User: The target is a toprim domain-containing protein from Lachnospiraceae, possibly just one domain of it: MAVFEAPIDALSHATLQELEVWKWDGYRLSLGGTSHVALIAFLKRHPEIRRVSLYMDNDLGGLKNARRIKAMLHEDWRFKHIRVGVNPPRIGKDYNEKLLRVREQIQERQQPRRQKEAAVSI

The starting design is a 94-residue minibinder: NINSFGFVMNPDKVAIVLIDDNGNEIPIEAPLIKKKGKKVKGSIFITTYKVIKKAIKVVKKYVKKGGKSAKKVLKRIKKFKKQDIELYKLFKSL

Modelled complex:
């Protein structure tokens, strides 16, 4: 299960899946802020979830919130079976920024075919 | 009164979950568009738009009842609506 701070980041992560064809096939949940209430309710409805990845923003606030949520889940006997990771995006502040960076890379590869013209045959 | 919302995705559906002050949930969901058992390209954006429109209608009912938190939620959902539209345009351009 992947958890995000904002709905756009969950949607951007799913867009990256559509573009890059990876096999991650799981739940995505955005919290709509810093509230963990939605996460707890979701985990109660889905006891099959054994892994939670916290994809909070790659800044001081996002990391603090992710550590707080991880500690809270770890202390709750209902969720002790869940492996919780704090996994901020490696590129950009959030997954929306990562998507924009990936789009730029894709467009650079596709655009300048004429700038890469091969030498005339020998 | 509605004070927040969550956005949920899985391989089969998309949902907005409206959350009140007591933590009660109002799910608004729709299935992803599939042809011959395969997800249609771009369905995540189209289905998300559909769910957002339904969620806006529900939140507007709470705003009419005078909820300040519901007005804030409505603004956030409308922002997400714009973001979904722009992201779909970006996706199609690739």
């Amino acid at each position: 299960m992947a958890v995000f701070e904002a709905p756009i980041d969950a949607l951007s992560h799913a867009t990256l899946q559509e573009l890059e064809v990876w096999k991650w096939d799981g739940y995505r949940l955005s919290l709509g802020g810093t509230s963990h209430v939605a996460l707890i309710a979701f985990l109660k409805r889905h006891p099959e979830i054994r892994r939670v990845s916290l994809y909070m923003d790659n800044d001081l606030g996002g990391l603090k919130n992710a550590r707080r949520i991880k500690a809270m889940l770890h202390e709750d006997w209902r969720f002790k079976h869940i492996r919780v990771g704090v996994n901020p995006p490696r590129i950009g502040k959030d997954y929306n920024e990562k998507l924009l960076r990936v789009r730029e890379q894709i467009q650079e590869r596709q655009q300048p075919r004429r700038q890469k013209e091969a030498a005339v045959s020998i | 009164n509605i004070n927040s919302f969550g956005f949920v995705m899985n391989p089969d559906k998309v949902a907005i979950v409206l959350i009140d002050d007591n933590g009660n949930e109002i799910p608004i969901e729709a299935p992803l568009i599939k042809k011959k058992g395969k997800k249609v390209k771009g369905s995540i954006f189209i289905t998300t738009y559909k769910v957002i429109k339904k969620a806006i209608k529900v939140v507007k009912k709470y705003v009419k009842k005078g909820g300040k938190s519901a007005k804030k939620v409505l603004k956030r959902i409308k922002k997400f609506k714009k973001q979904d539209i722009e992201l779909y345009k970006l996706f199609k351009s690739l």

Where do they meet?

Reply: The binder's first strand pairs with the target's strand at Arg28 to Ser30. Beside it, two binder helices cover a largely nonpolar helical surface that includes target Pro7, Ile8, Leu11 and Leu99. All structures and binding effects here are computed from models, not measured.

User: Take that design as the template, the best so far. What does Val8→Ile do in the first strand?

Reply: Predicted binding is essentially unchanged. Valine rests on target Phe42, and the longer isoleucine also reaches target Leu29. The added contact brings no clear benefit, so the template keeps valine.

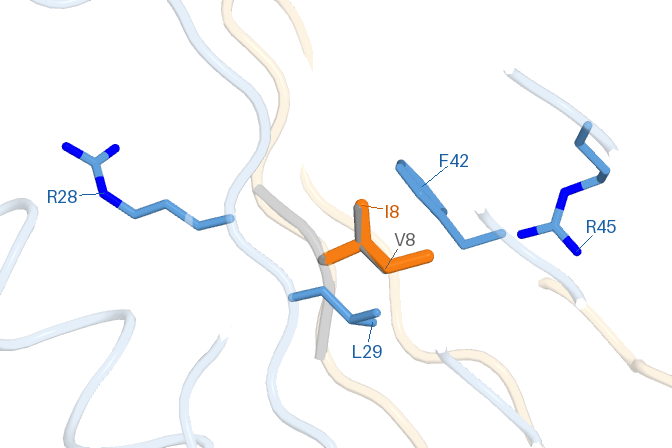
Val8→Ile near target Leu29 and Phe42, with the old side chain in gray, the new one in orange and target residues in blue. Each close-up shows one of several predicted models, with close polar atoms joined by dashes; the text counts only contacts that most of the models share.

User: And its neighbor, Phe7→Asp?

Reply: This variant is predicted to bind more weakly. Phenylalanine lies against target Pro7 and Ala10. Aspartate keeps the Pro7 contact and the backbone pairing with target Ser30, but loses Ala10, and binder Lys39 loses its salt bridge to target Glu18. A small, charged group is probably a poor substitute for a ring on this nonpolar patch. Phe7 stays.

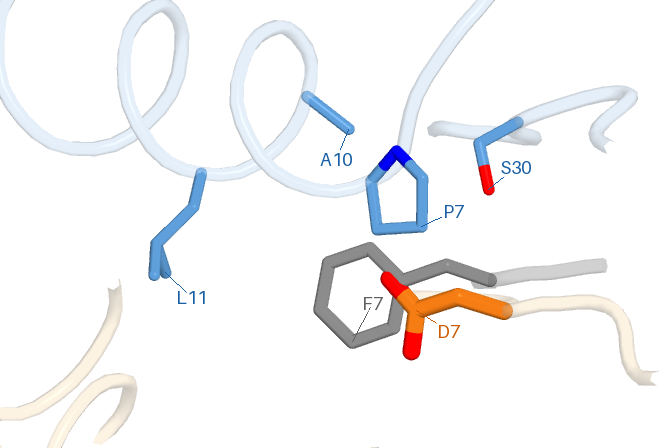
Phe7→Asp beside target Pro7, Ala10, Leu11 and Ser30.

User: What about Asp84→Tyr in the second helix?

Reply: It is expected to make little difference and is not kept. Aspartate sits against target Leu11, whereas tyrosine only grazes Leu11 and Ile8. A ring might suit those nonpolar residues, but this one never settles onto them.

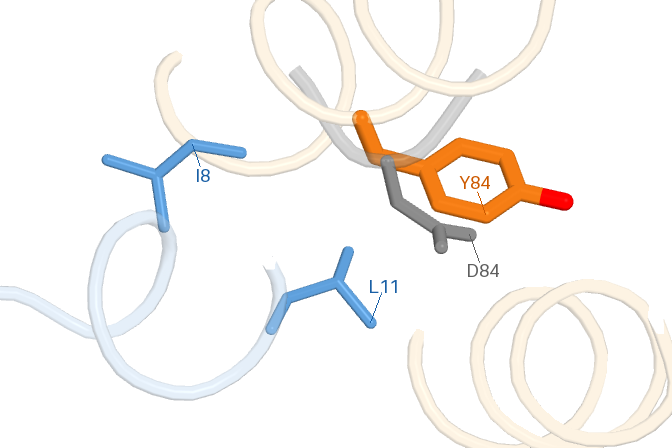
Asp84→Tyr with target Ile8 and Leu11.

User: How does Glu25→Ile fare in the third strand?

Reply: Predicted binding holds steady. Glutamate forms a salt bridge with target Arg45, while isoleucine merely brushes target Ala41. The charge pair seems dispensable, perhaps because water competes for it, but the template is unchanged.

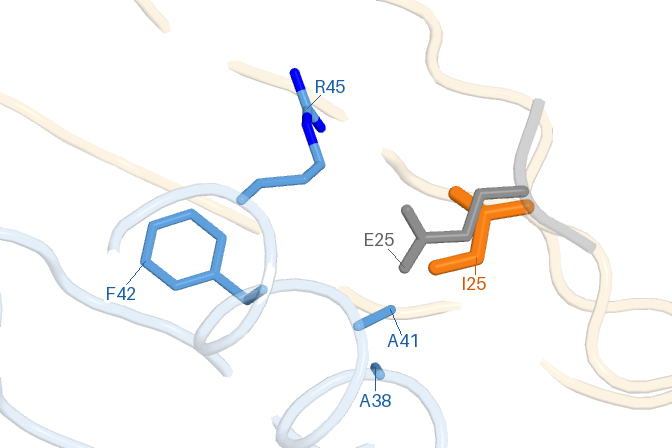
Glu25→Ile near target Ala41 and Arg45.

User: Back in the first strand, Asn10→Val?

Reply: No real change is predicted. Both side chains lean on target Tyr27, which binder Pro11 now touches too. This spot appears to accept polar and nonpolar groups of similar size, and Asn10 remains.

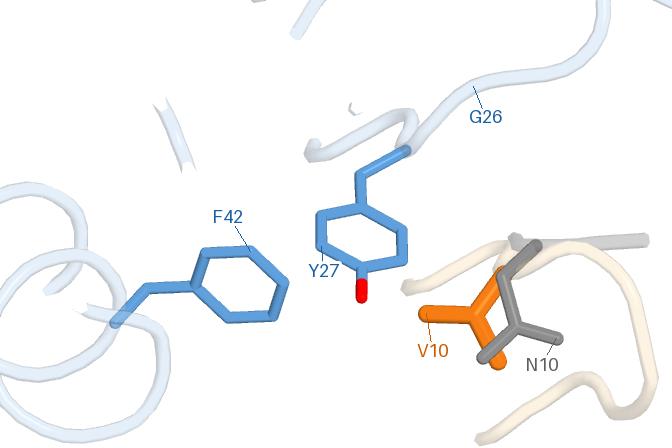
Asn10→Val next to target Gly26 and Tyr27.

User: What happens with Arg76→Asn in the second helix?

Reply: The variant is predicted to bind about as well as the template. Arginine only skims target Gly32, and the shorter asparagine makes no lasting contact, so there seems little to lose. Arginine stays.

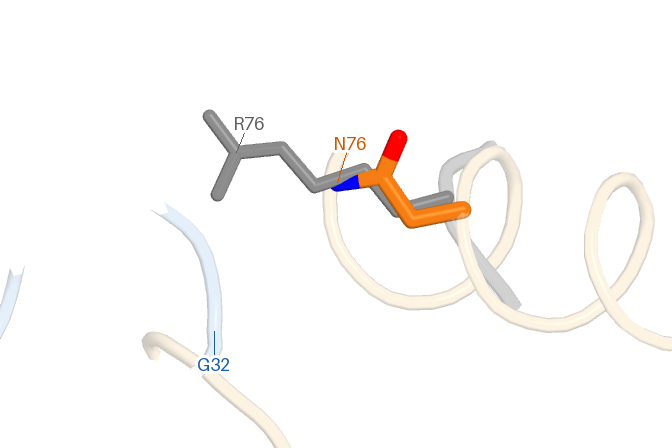
Arg76→Asn near target Gly32.

User: And Val8→Ser?

Reply: The expected effect is neutral. Serine touches target Leu29 in place of Phe42, and binder Lys39 gains a salt bridge to target Asp25. With isoleucine and serine both tolerated, position 8 looks undemanding. Valine is retained.

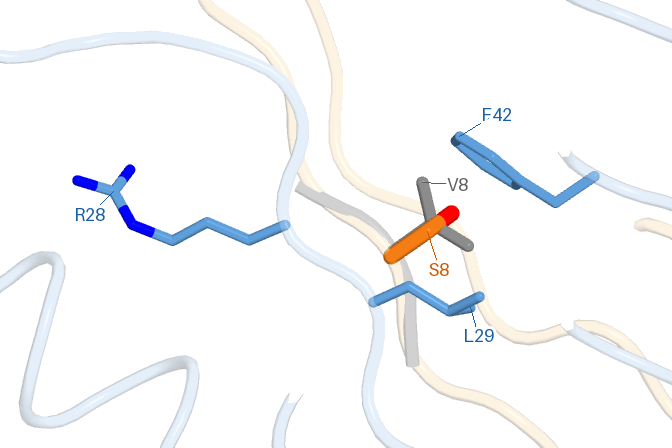
Val8→Ser with target Arg28, Leu29 and Phe42.

User: What does Pro11→Leu do in the loop after that strand?

Reply: It leaves predicted binding about where it was. Leucine meets target Asp25 just as proline does, and a charged loop residue probably offers little to a larger hydrocarbon. Contacts shift elsewhere without net gain, so proline stays.

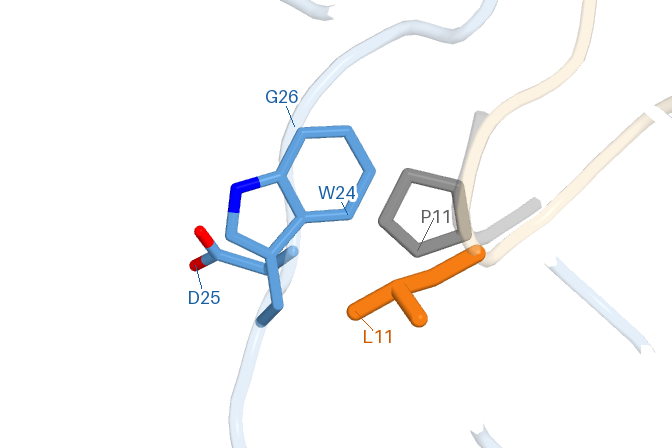
Pro11→Leu beside target Trp24, Asp25 and Gly26.

User: How about Gly23→Leu in the third strand?

Reply: This is expected neither to help nor to hurt. Glycine has no stable contact, while leucine reaches target Val37. The pairing is chemically sensible but may be too peripheral to matter, and it is not adopted.

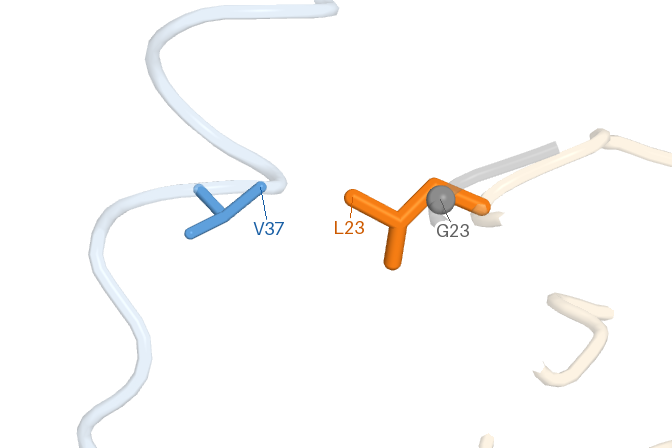
Gly23→Leu with target Val37.

User: And Phe5→Tyr in the first strand?

Reply: Predicted binding is much the same. Either ring rests on target Pro7, and the added hydroxyl finds no partner on the target. The template keeps phenylalanine.

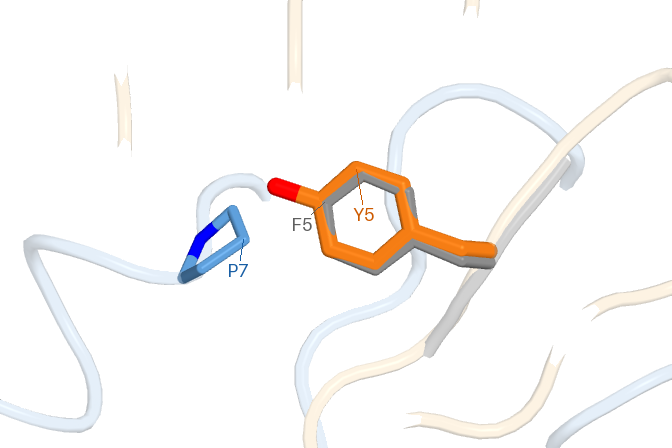
Phe5→Tyr against target Pro7.

User: What about Leu87→Ile in the second helix?

Reply: There is no appreciable shift in predicted binding. Leucine contacts target Leu11 and Leu99. Isoleucine adds target Ile8 and Thr15, but binder Ile44 comes away from target Leu11. The changes may cancel, and leucine remains.

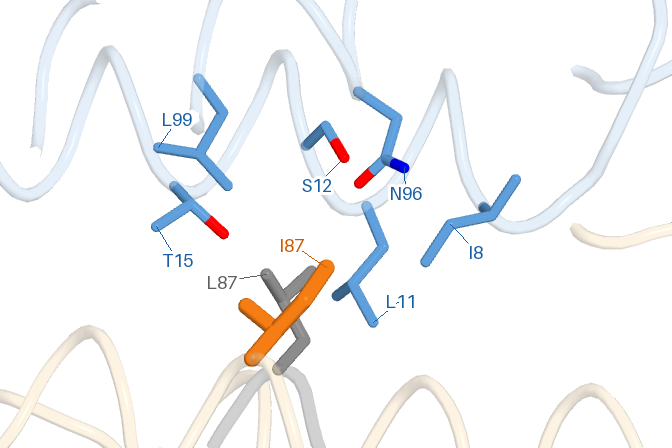
Leu87→Ile among target Ile8, Leu11, Thr15 and Leu99.

User: What does Gly6→Tyr do in the first strand?

Reply: Predicted binding is stronger. Glycine hardly touches target Ser30, whereas tyrosine lies against target Leu29 and Ala38 and hydrogen-bonds to target Arg45. The ring plausibly fills vacant nonpolar space while its hydroxyl reaches a polar partner.

Elsewhere, binder Arg76 gains a hydrogen bond to the backbone of target Gly32. Binder Phe7 picks up target Leu11, while binder Met9, Ile44 and Phe45 lose it. This variant becomes the template.

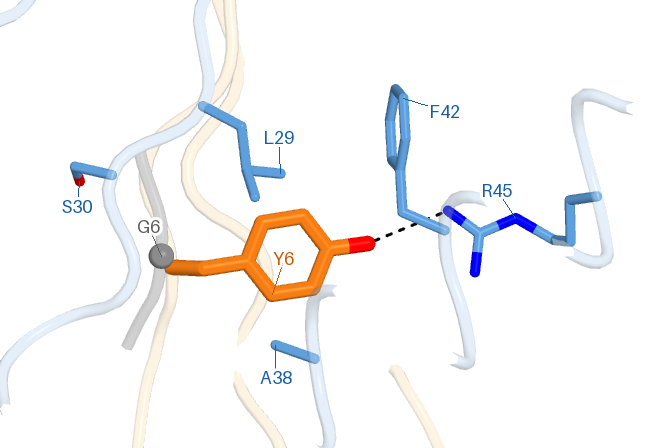
Gly6→Tyr with target Leu29, Ser30, Ala38 and Arg45.

User: On that template, what does Arg76→Leu do?

Reply: Predicted binding hardly moves. Leucine gives up both the hydrogen bond and the packing at target Gly32, making no consistent contact of its own. That bond therefore seems to contribute little, though Arg76 stays.

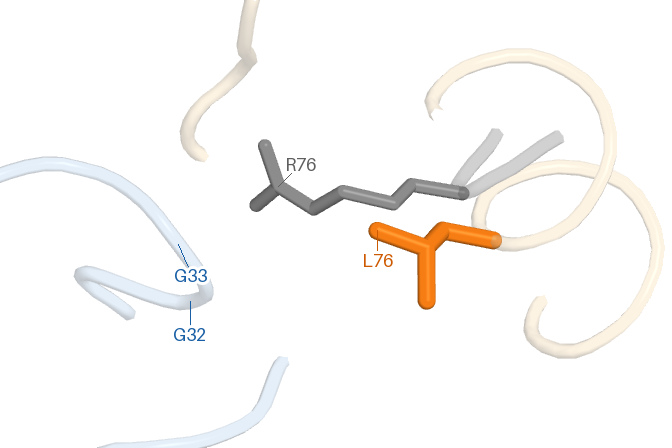
Arg76→Leu near target Gly32 and Gly33.

User: And Leu87→Phe?

Reply: It is predicted to bind on a par with the template. Leucine now sits on target Ile8 and Leu11. Phenylalanine keeps Ile8 and trades Leu11 for target Asn96, Leu99 and Leu100. There is room for a ring, but the wider reach brings no evident advantage, so it is not kept.

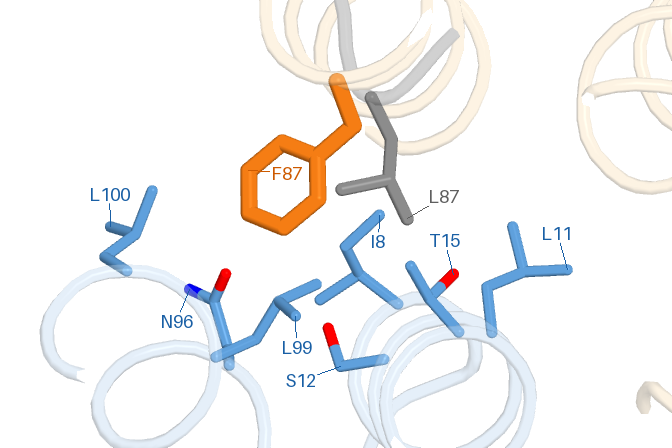
Leu87→Phe among target Ile8, Leu11, Asn96, Leu99 and Leu100.

User: What about Arg76→Tyr?

Reply: The prediction is effectively a tie. Tyrosine lies against target Gly32 without arginine's hydrogen bond. Charged, polar, aliphatic and aromatic residues all behave similarly here, and the template keeps arginine.

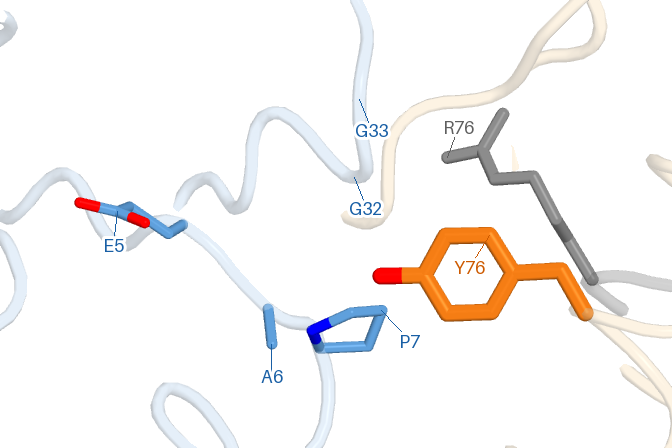
Arg76→Tyr near target Pro7, Gly32 and Gly33.

User: One helical turn along, Phe80→Tyr?

Reply: This mutation is expected to hurt. Phenylalanine covers target Pro7 and Leu11, but tyrosine retains only Pro7. Binder Phe5 also loses target Pro7, and binder Phe7 loses a hydrogen bond to target Ser30. The hydroxyl probably fits poorly in this nonpolar cluster and disturbs its neighbors. Phe80 stays.

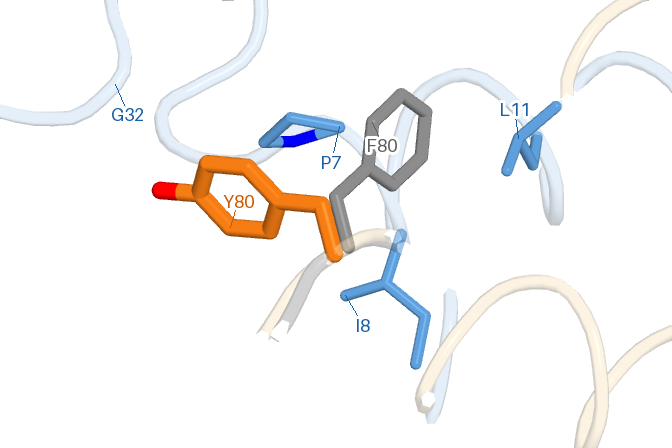
Phe80→Tyr with target Pro7, Ile8, Leu11 and Gly32.

User: How does Met9→Leu fare in the first strand?

Reply: Predicted binding is weaker. Methionine lies against target Arg28 and extends to target Ala14. Leucine keeps the packing and backbone pairing with Arg28 but misses Ala14, and binder Val8 loses target Leu29. The shorter, branched side chain seems unable to span the gap to the target's helix, so methionine remains.

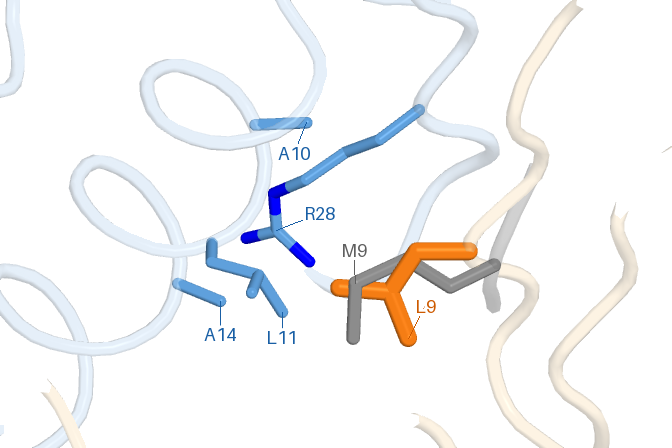
Met9→Leu with target Ala10, Leu11, Ala14 and Arg28.

User: And Leu87→Met?

Reply: This variant is predicted to bind more tightly and becomes the template. Methionine keeps target Ile8 and exchanges target Leu11 for Leu100. Binder Met9 and Phe45 regain target Leu11, and binder Phe80 regains target Ile8.

Reaching Leu100 is unlikely to be the whole reason, since phenylalanine does that too without a predicted gain. Methionine's flexible, unbranched chain may fit while letting the surrounding side chains settle.

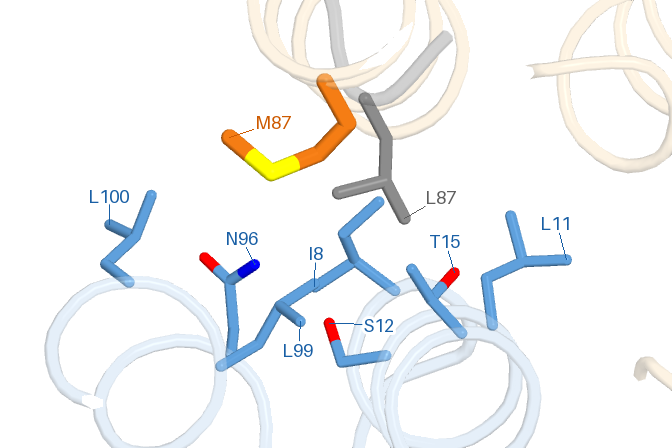
Leu87→Met among target Ile8, Leu11, Leu99 and Leu100.

User: What does Phe45→Tyr do in the first helix?

Reply: It is expected to weaken binding. Both rings contact target Leu11, and tyrosine adds a hydrogen bond to target Thr15. However, binder Met9 loses target Leu11 and binder Phe91 loses target Arg103. The new bond may not repay the cost of taking a hydroxyl out of water and shifting nearby packing. Phe45 is retained.

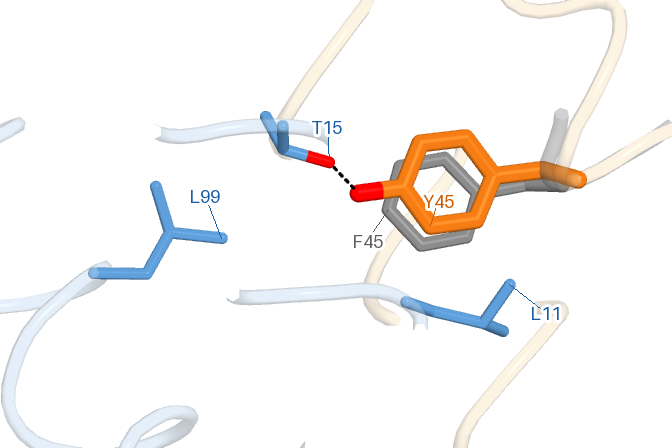
Phe45→Tyr with target Leu11, Thr15 and Leu99.

User: Which design comes out best overall?

Reply: The one carrying Gly6→Tyr/Leu87→Met. Its predicted binding is far stronger than the starting design's, and its interface is modelled with confidence.

Its sequence is: NINSFYFVMNPDKVAIVLIDDNGNEIPIEAPLIKKKGKKVKGSIFITTYKVIKKAIKVVKKYVKKGGKSAKKVLKRIKKFKKQDIEMYKLFKSL

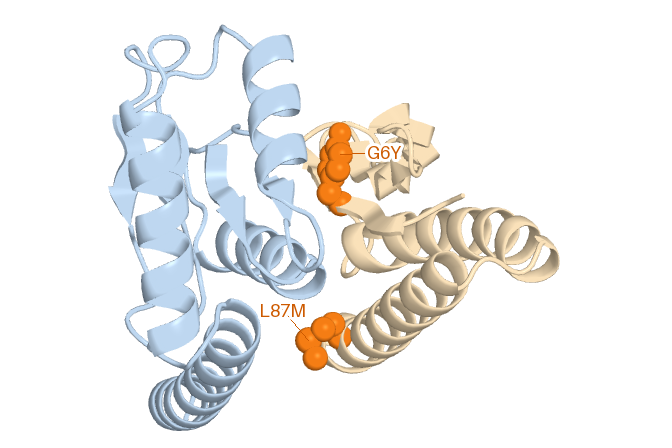
The final complex, with the target in pale blue, the binder in pale orange and the Tyr6 and Met87 side chains as orange spheres.

User: So what does this target want from a binder?

Reply: The predictions favor a strand paired with target Arg28 and Ser30, backed by well-fitted nonpolar side chains around target Pro7, Ile8 and Leu11. On the binder's strand, that means tyrosine at position 6 to cover target Leu29 and Ala38 and bond to Arg45, phenylalanine at 7, and methionine at 9, long enough to reach target Ala14. On the binder's helices, they favor phenylalanine at 45 and 80, and a flexible methionine at 87 between target Ile8 and Leu100.

They disfavor aspartate at binder position 7, the branched leucine at 9, and an added hydroxyl at 45 or 80. Binder positions 5, 8, 10, 11, 23, 25, 76 and 84 tolerate the mutations tried, without predicted gain. An extra contact or hydrogen bond is not enough in itself, and seems most useful when the central nonpolar packing holds together.